# A minibinder against an EAL domain-containing protein

The starting design is a minibinder of 64 residues that lays a strand and a helix against an EAL domain-containing protein from Acidobacteriota.

Target sequence: MNSAILDSILSGNRPAVTFAHPIVELKAGHTVARELLTRFHVDGGGMRTVGDLLTDTSLSPESRVRLDLLCLEAVFTALERHPVTDHLLFVNLAPLTLEHPGFWKRLEPWLWHLSIPPHRVVLEITESFGGMDPSRLEASARRLRDLGLRIAVDDLGSGIASLAHMSRLSPDFFKVDRSLVAGVDRRPYQAALLNALAHFASRMRVGYIVEGIETGAELQAVIDADVPWGQGFIFGEPEPMVLP

Starting design: GLQIREEPNGDIYLLVRDADDESPPDDQEILLGFVIKAPDKDDPRVRKWKDEFVEIMREMDAAM

Computed backbone of the complex, before any changes:
């Protein structure tokens, strides 16, 4: 089922739709960034993200890069047509795509057409770094920063991202997924872990974002842990970007 | 409770279990915890990140 949808996307037969999800400075309560998400229509109605489509389907490395480039093109096209606020804009990028010449060939034209400064664009590297050469990762990160872009690393603490990857990328942000946030109001050492990560982030001068905040009790516990930025359905669900 | 385990290769395992969790721990306990890999431990940049992380996690453990 997902494989047929993925094949249709890769054939250009399912247009991408760009959504935005707010990232909130938790103590102030106002939006400071938006994560830009690509969704595709599915059979029977509704839309799914790339992550949802990949939960039970794998792609060849080449097809994964092609999918990612389609999503990136849709995001940069939406940004060109809808120049947004002074918020940071988080744009998802798979590690395989970062190493691929096709990405680099497209990146400069995309940046040329932006109406916002490149330093407002944060490339969020999602999914496994497994198999990536640390030297190539470092070179790619340097190249992104030379273009003015910022870098975020997703899913710290899942066993996927490593301190070697963090040190090589020198990211501007890291994210912690909802598995550490779910029910945290009832789990004192998970709350202590979130607070310890806030101290770690401060000492390393890296931005720190938690995902998946869904209840008021979770939100209060995350705030009490001194977590600086967060996102989750408590702040609203992702919404489509407005088209002209 | 929190369990902090530093492996000889530099990897750090934080196992966070609910107080009510009576299941025995096993090699699959990572699904209930926090894992930080540090395979290039001799690189000074990795060592800086690792040393800061370990220090803060030990302070957290001692405070609990």
């Amino acid at each position: 089922m997902n494989s047929a949808i993925l094949d249709s996307i890769l054939s250009g037969n399912r247009p991408a739709v760009t959504f935005a999800h707010p990232i909130v400075e938790l103590k102030a309560g106002h939006t400071v960034a938006r994560e830009l998400l690509t969704r595709f229509h599915v059979d029977g109605g509704g839309m799914r993200t790339v992550g949802d489509l990949l939960t039970d389907t794998s792609l060849s490395p080449e097809s994964r890069v092609r999918l990612d480039l389609l999503c990136l093109e849709a995001v940069f096209t939406a940004l060109e047509r809808h120049p947004v606020t002074d918020h940071l804009l988080f744009v998802n990028l798979a590690p395989l795509t970062l190493e691929h010449p096709g990405f680099w060939k497209r990146l400069e034209p995309w940046l040329w057409h932006l109406s916002i400064p490149p330093h407002r664009v944060v490339l969020e590297i999602t999914e496994s770094f497994g198999g990536m050469d640390p030297s190539r990762l470092e070179a790619s990160a340097r190249r992104l920063r030379d273009l003015g872009l910022r870098i975020a690393v997703d899913d710290l603490g899942s066993g996927i991202a490593s301190l070697a990857h963090m040190s090589r990328l020198s990211p501007d942000f890291f994210k912690v997924d909802r598995s550490l946030v779910a029910g945290v109001d009832r789990r004192p050492y998970q709350a202590a872990l979130l607070n310890a990560l806030a101290h770690f982030a401060s000492r390393m001068r890296v931005g720190y974002i938690v995902e998946g905040i869904e209840t008021g009790a979770e939100l209060q516990a995350v705030i009490d842990a001194d977590v600086p930025w967060g996102q989750g359905f408590i702040f609203g669900e992702p919404e489509p970007m407005v088209l002209p | 409770g929190l369990q902090i385990r530093e492996e000889p290769n530099g990897d750090i395992y934080l196992l966070v279990r609910d107080a009510d969790d009576e299941s025995p721990p096993d090699d699959q306990e990572i699904l209930l915890g926090f894992v930080i890999k540090a395979p290039d431990k001799d690189d000074p940049r990795v060592r800086k990140w690792k040393d800061e992380f370990v220090e803060i996690m030990r302070e957290m453990d001692a405070a609990m």

Every structure and outcome here is computed, so binding is predicted and never measured.

The binder's third strand runs beside the target's loop around G157, making backbone hydrogen bonds and resting F34 and I36 on target leucines. Its helix sets W49, F53, I56, M57 and M60 along a largely nonpolar surface that includes the target's L193, A196, F200 and M204. Charges line the rim: the binder's D43 pairs with the target's R168, R45 with E138, and E52, E55 and E59 with R203. Throughout, residues numbered up to 64 are the binder's, and those above 100 are the target's. Each mutant is built from and compared with the working design, the best one so far.

## The helix face and the loop before it

R17F+F53Y is a far poorer predicted binder than the starting design. R17, on the second strand, has no lasting contact with the target, while F53 lies against the target's F200. The mutant cannot be placed on the target reliably. A tyrosine hydroxyl may be costly in such nonpolar surroundings, but the effects of the two mutations cannot be separated.

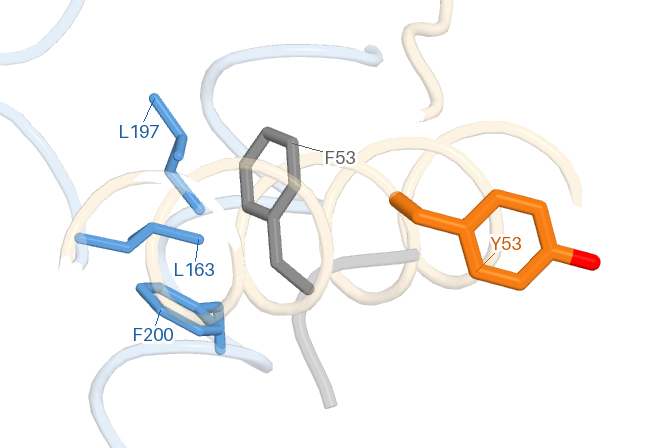
F53Y, overlaid on the earlier pose near L163, L197 and F200, with the old side chain gray, the new one orange and target residues blue. Throughout, dashed lines are the polar contacts of just the one model drawn; the text counts only contacts that most of the models share.

Predicted affinity falls with A38I+D40L. Both positions are in the loop leading to the helix, where A38 grazes the target's L163 and D40 just reaches P134, A164 and R168. The mutant's placement is uncertain, so there is no sign that the added hydrocarbon finds a partner.

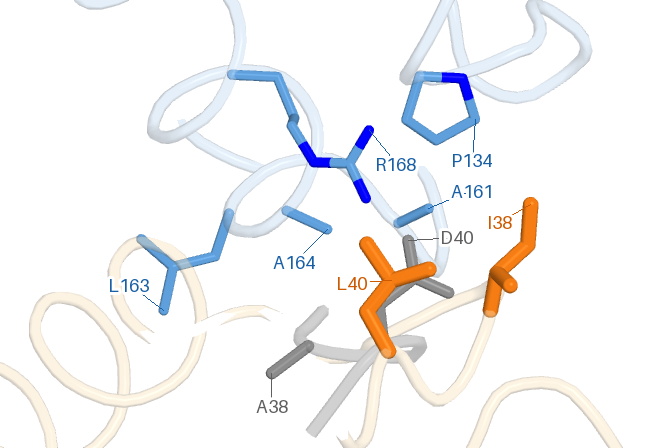
A38I+D40L beside the target's P134, A161, L163, A164 and R168.

D40Q on its own is also predicted to be harmful, and again no dependable complex emerges. Leucine and glutamine both remove a negative charge near the target's R168. The aspartate may therefore contribute through electrostatics, or by shaping its loop, despite its light contact.

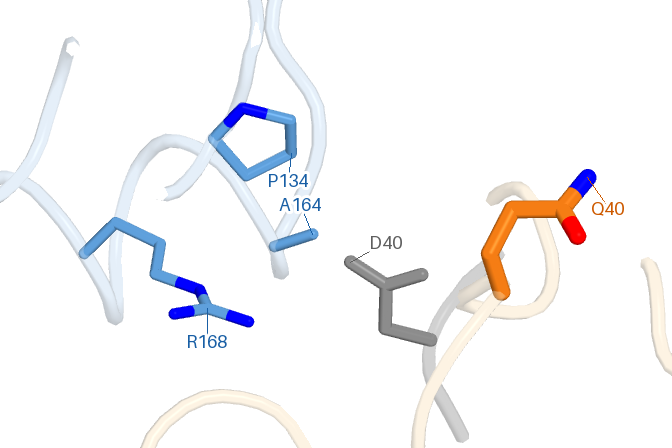
D40Q, overlaid on the earlier pose, with the target's P134, A164 and R168.

## Around the start of the helix

With V46T, predicted affinity rises. Valine rests on the target's A164; threonine keeps that contact, reaches L163 and forms a hydrogen bond to S167. The two side chains are nearly the same shape, so the likely advantage is a hydroxyl placed beside a polar partner. Packing also shifts farther away: the binder's Y13, L14 and L32 meet I160, L193 and L156 respectively, while F34 leaves L180, L193 and L197. This mutant becomes the working design.

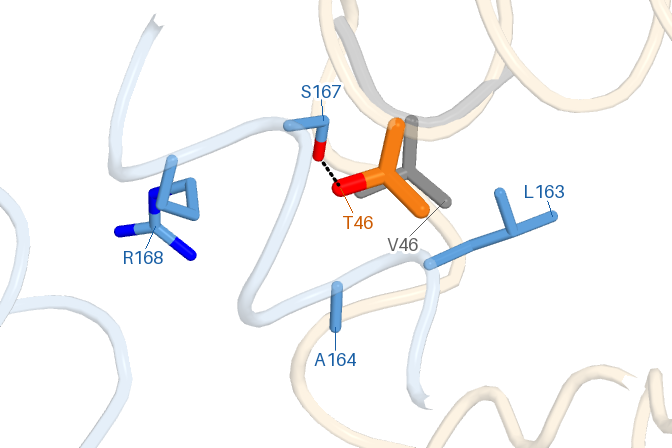
V46T among the target's L163, A164, S167 and R168.

Next door, R45T gives a poorer predicted binder. The arginine forms a salt bridge with the target's E138, although it also lies near the like-charged R168. Threonine only leans on S167, and the new contacts of Y13, L14 and L32 disappear. The bridge seems to be worth more than any relief from repulsion.

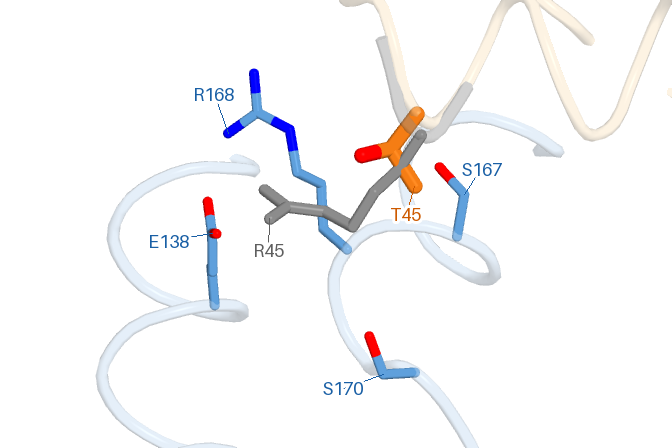
R45T with the target's E138, S167, R168 and S170.

K37S is predicted to be harmless, with no real gain either. This loop lysine only brushes the target's G130 and G131, and serine is just as marginal against P134. Neither side chain appears to do much at the interface, and the working design keeps K37.

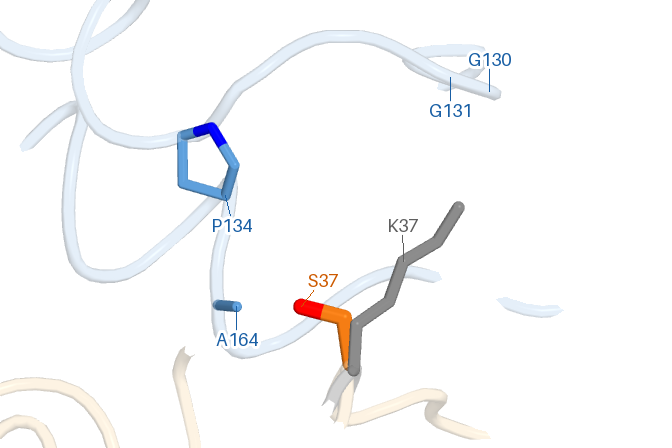
K37S near the target's G130, G131, P134 and A164.

## The surface around L163 and F200, and its charged rim

W49T lowers predicted affinity. The tryptophan spreads across a pocket formed by the target's L163, M166, S167, P171, F200, M204 and V206. Threonine retains only L163, S167 and F200. Fresh contacts from the binder's Q28, I30 and L31 apparently cannot replace the surface that the indole ring buries.

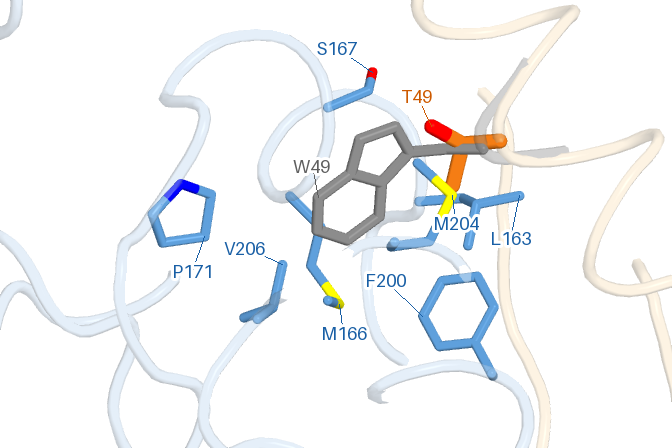
W49T amid the target's L163, M166, S167, P171, F200, M204 and V206.

The double mutant I12Q+I36K is a poorer predicted binder. Position 12 has no persistent target contact before or after, whereas I36 sits against the target's L163 and lysine gives that up. Loss of this nonpolar packing is a plausible cause, though I12Q could also disturb the binder's own fold.

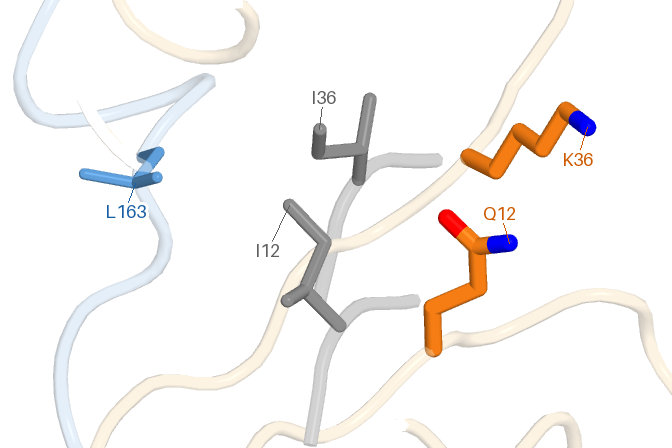
I12Q+I36K, shown with the target's L163.

Predicted affinity falls steeply with R45S, for which no trustworthy bound arrangement is found. Like threonine, serine lacks the length and charge to form arginine's salt bridge with the target's E138. The contacts do not explain why it fares so much worse.

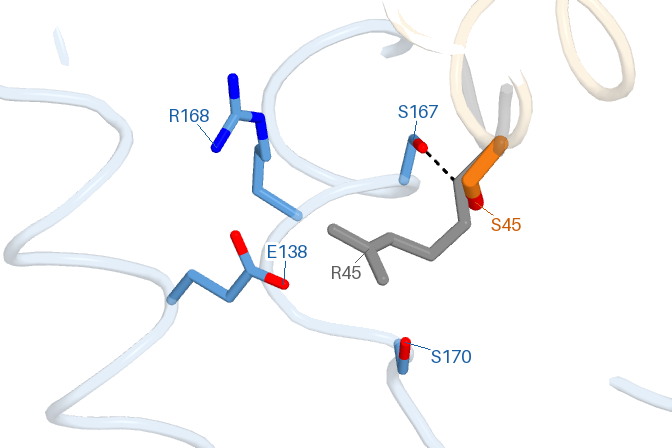
R45S beside the target's E138, S167, R168 and S170.

E52N is predicted to be harmful. Glutamate lies along the target's F200 and M204 and pairs its charge with R203. Asparagine still touches these residues, but offers R203 a neutral hydrogen bond, probably a weaker substitute for the salt bridge. The contacts of the binder's Y13, L14 and L32 are lost as well.

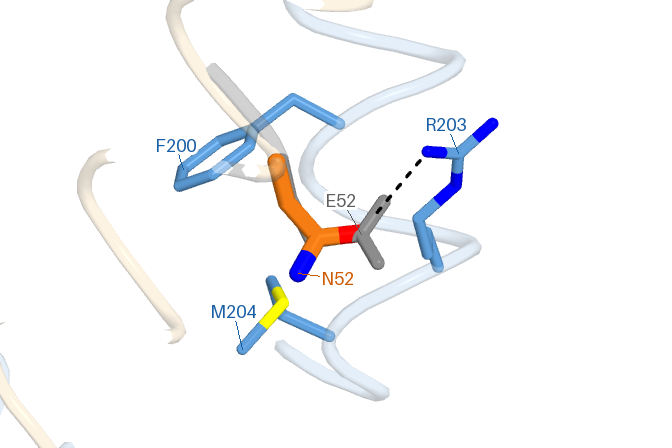
E52N with the target's F200, R203 and M204.

## The third strand and the helix beside it

L32N makes a poorer predicted binder. From the third strand, leucine reaches the target's L156 and L193, while asparagine holds no stable contact. The neighbouring G33 loses its backbone hydrogen bond with A161, and F34 shifts back toward L180 and L193. This suggests that the leucine helps position the strand, a role for which a polar amide is ill suited.

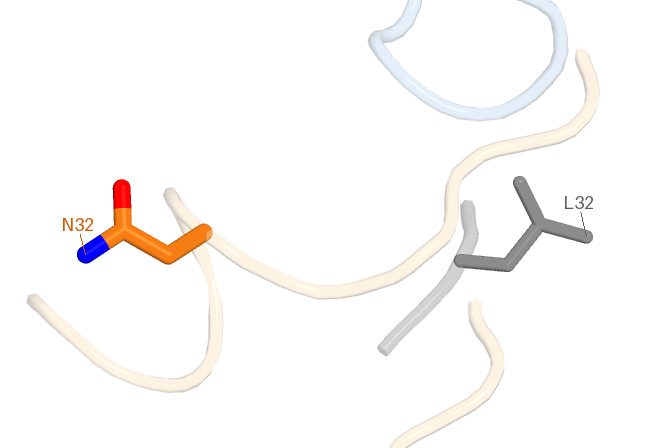
L32N, with the earlier binder overlaid on the new pose and no target residue near enough to draw.

F53A is predicted to be very harmful. It removes the ring that meets the target's F200, and the mutant has no well-defined position on the target. A methyl group would probably leave a gap in the helix's nonpolar face. Since this mutation comes alone, it points directly to the importance of F53.

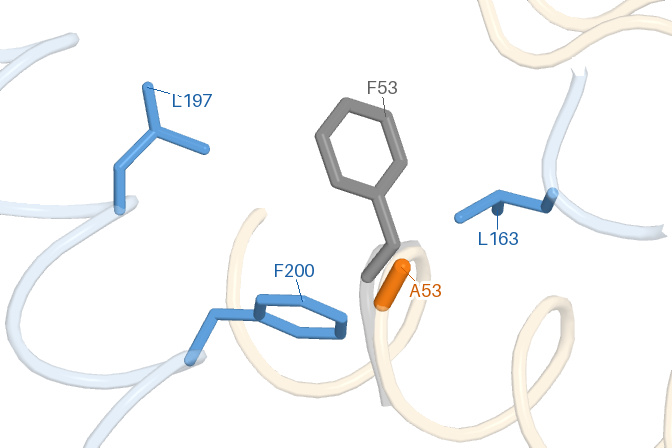
F53A near the target's L163, L197 and F200.

W49V sends predicted affinity sharply down, leaving no convincing complex. Valine is hydrophobic but much too small to span the target's pocket from L163 to V206. Taken with W49T, this suggests that the site needs breadth as well as nonpolar character, although the contacts leave the difference between valine and threonine unexplained.

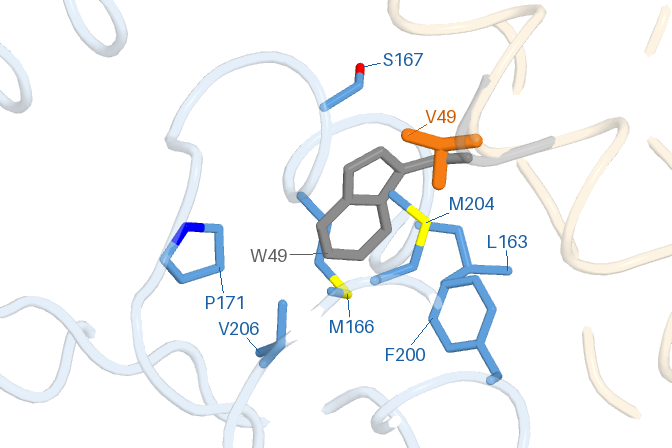
W49V with target residues including L163, M166, F200 and M204.

R45V is another poorer predicted binder. The salt bridge to the target's E138 gives way to a glancing contact with S167, and Y13, L14 and L32 again disengage. Short, uncharged replacements lose ground here whether polar or nonpolar, which implicates arginine's reach and charge.

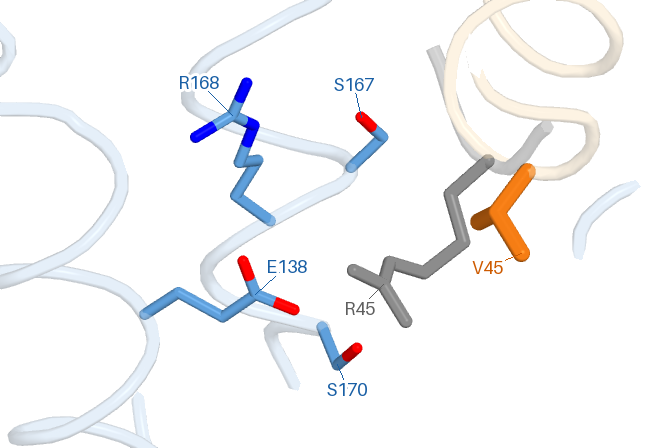
R45V among the target's E138, S167, R168 and S170.

A large fall in predicted affinity follows F34Y+F53E. In the working design, F34 nestles against the target's L156, A161 and L163, and F53 against F200; the mutant's contacts cannot be assigned with confidence. Both mutations bring polarity to nonpolar sites. Given the result of F53A, losing that ring might be enough, so the effect of F34Y remains unknown.

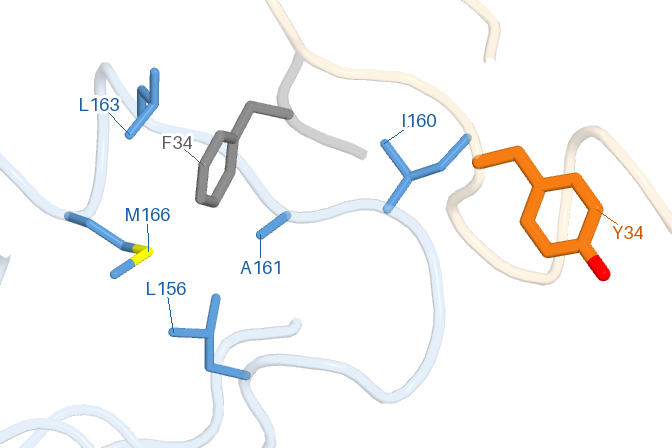
F34Y, overlaid on the earlier pose, with the target's L156, I160, A161, L163 and M166.

T46Y is predicted to be harmful. Tyrosine still touches the target's L163 and A164 but lacks the hydrogen bond to S167, and the binder's V35 loses a backbone hydrogen bond with L163. A hydroxyl evidently needs to be in the right place: threonine holds it near the backbone, whereas tyrosine carries it at the far end of a ring.

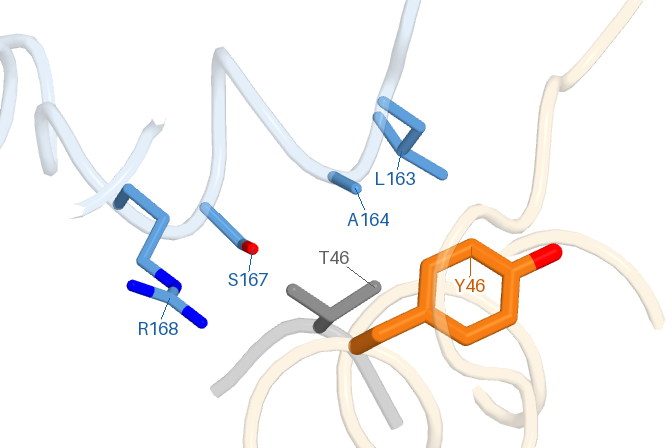
T46Y beside the target's L163, A164, S167 and R168.

I56W is a much poorer predicted binder, with no reliable fit to the target. Isoleucine sits against A196, H199, F200 and R203 on a target helix. The space between the two helices is probably too tight for an indole ring.

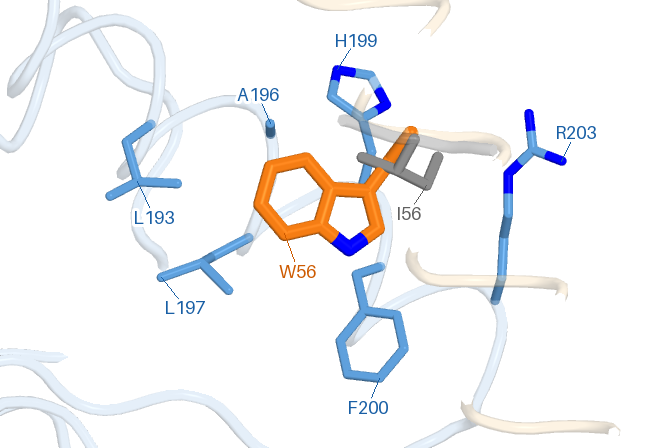
I56W facing the target's L193, A196, L197, H199, F200 and R203.

Predicted affinity rises sharply with V35R+I56V, which becomes the working design. R35 keeps the backbone hydrogen bonds with the target's A161 and L163 but gives up valine's contact with I160. V56 stays against A196, F200 and R203 and no longer reaches H199. Elsewhere, the binder's V16 meets L193, and A19 and D20 engage Y189, while L2, L14 and D40 each lose a contact. A smaller residue at 56 may let the helix settle differently, but the local contacts do not account for so large a gain, and neither mutation can be credited alone.

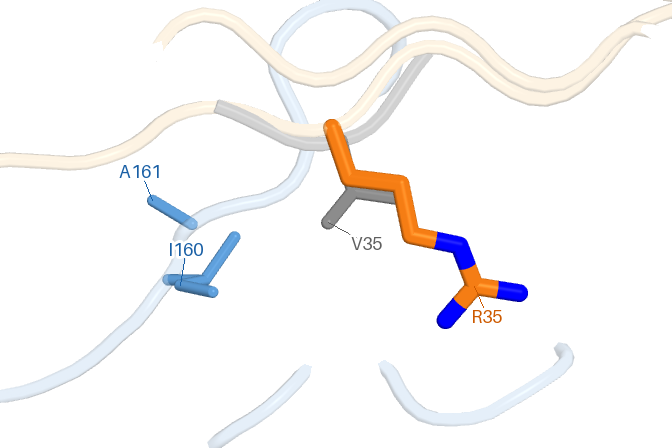
V35R alongside the target's I160 and A161.

## The interface as a whole

The best design combines V35R+V46T+I56V. It is a far better predicted binder than the starting design, and its interface is modelled with confidence.

Final design: GLQIREEPNGDIYLLVRDADDESPPDDQEILLGFRIKAPDKDDPRTRKWKDEFVEVMREMDAAM

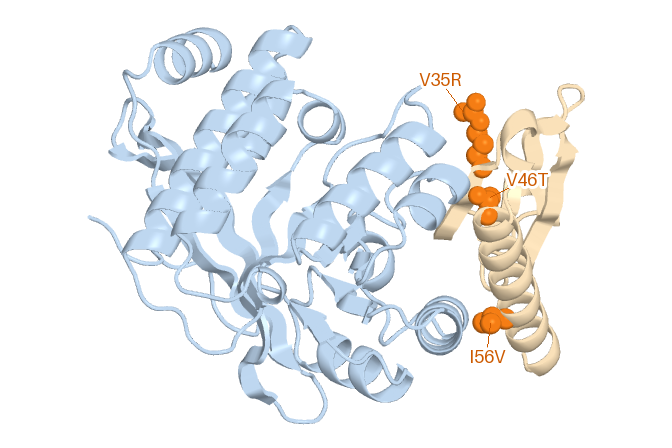
The final complex, with the target pale blue, the binder pale orange and the side chains changed by V35R+V46T+I56V as orange spheres.

The predictions favor a binder whose helix covers the target's nonpolar surface with a broad aromatic side chain at 49 and phenylalanine at 53. Position 56 suits a compact aliphatic residue, with valine doing best in the company of R35. Beside the helix, the third strand should pair its backbone with the target's A161 and L163 and keep a hydrophobic side chain at 32. The same probably holds at 34 and 36, though these are changed only in double mutants.

At the rim, the predictions favor matched polar partners: arginine at 45 for the target's E138, threonine at 46 for S167, and glutamate at 52 for R203. Aspartate is preferred at 40, while 37 tolerates serine. The changes to avoid are shrinking the aromatic anchors, putting polar groups on the strand's nonpolar face, neutralizing the charges at 40, 45 or 52, and forcing bulky rings into 46 or 56.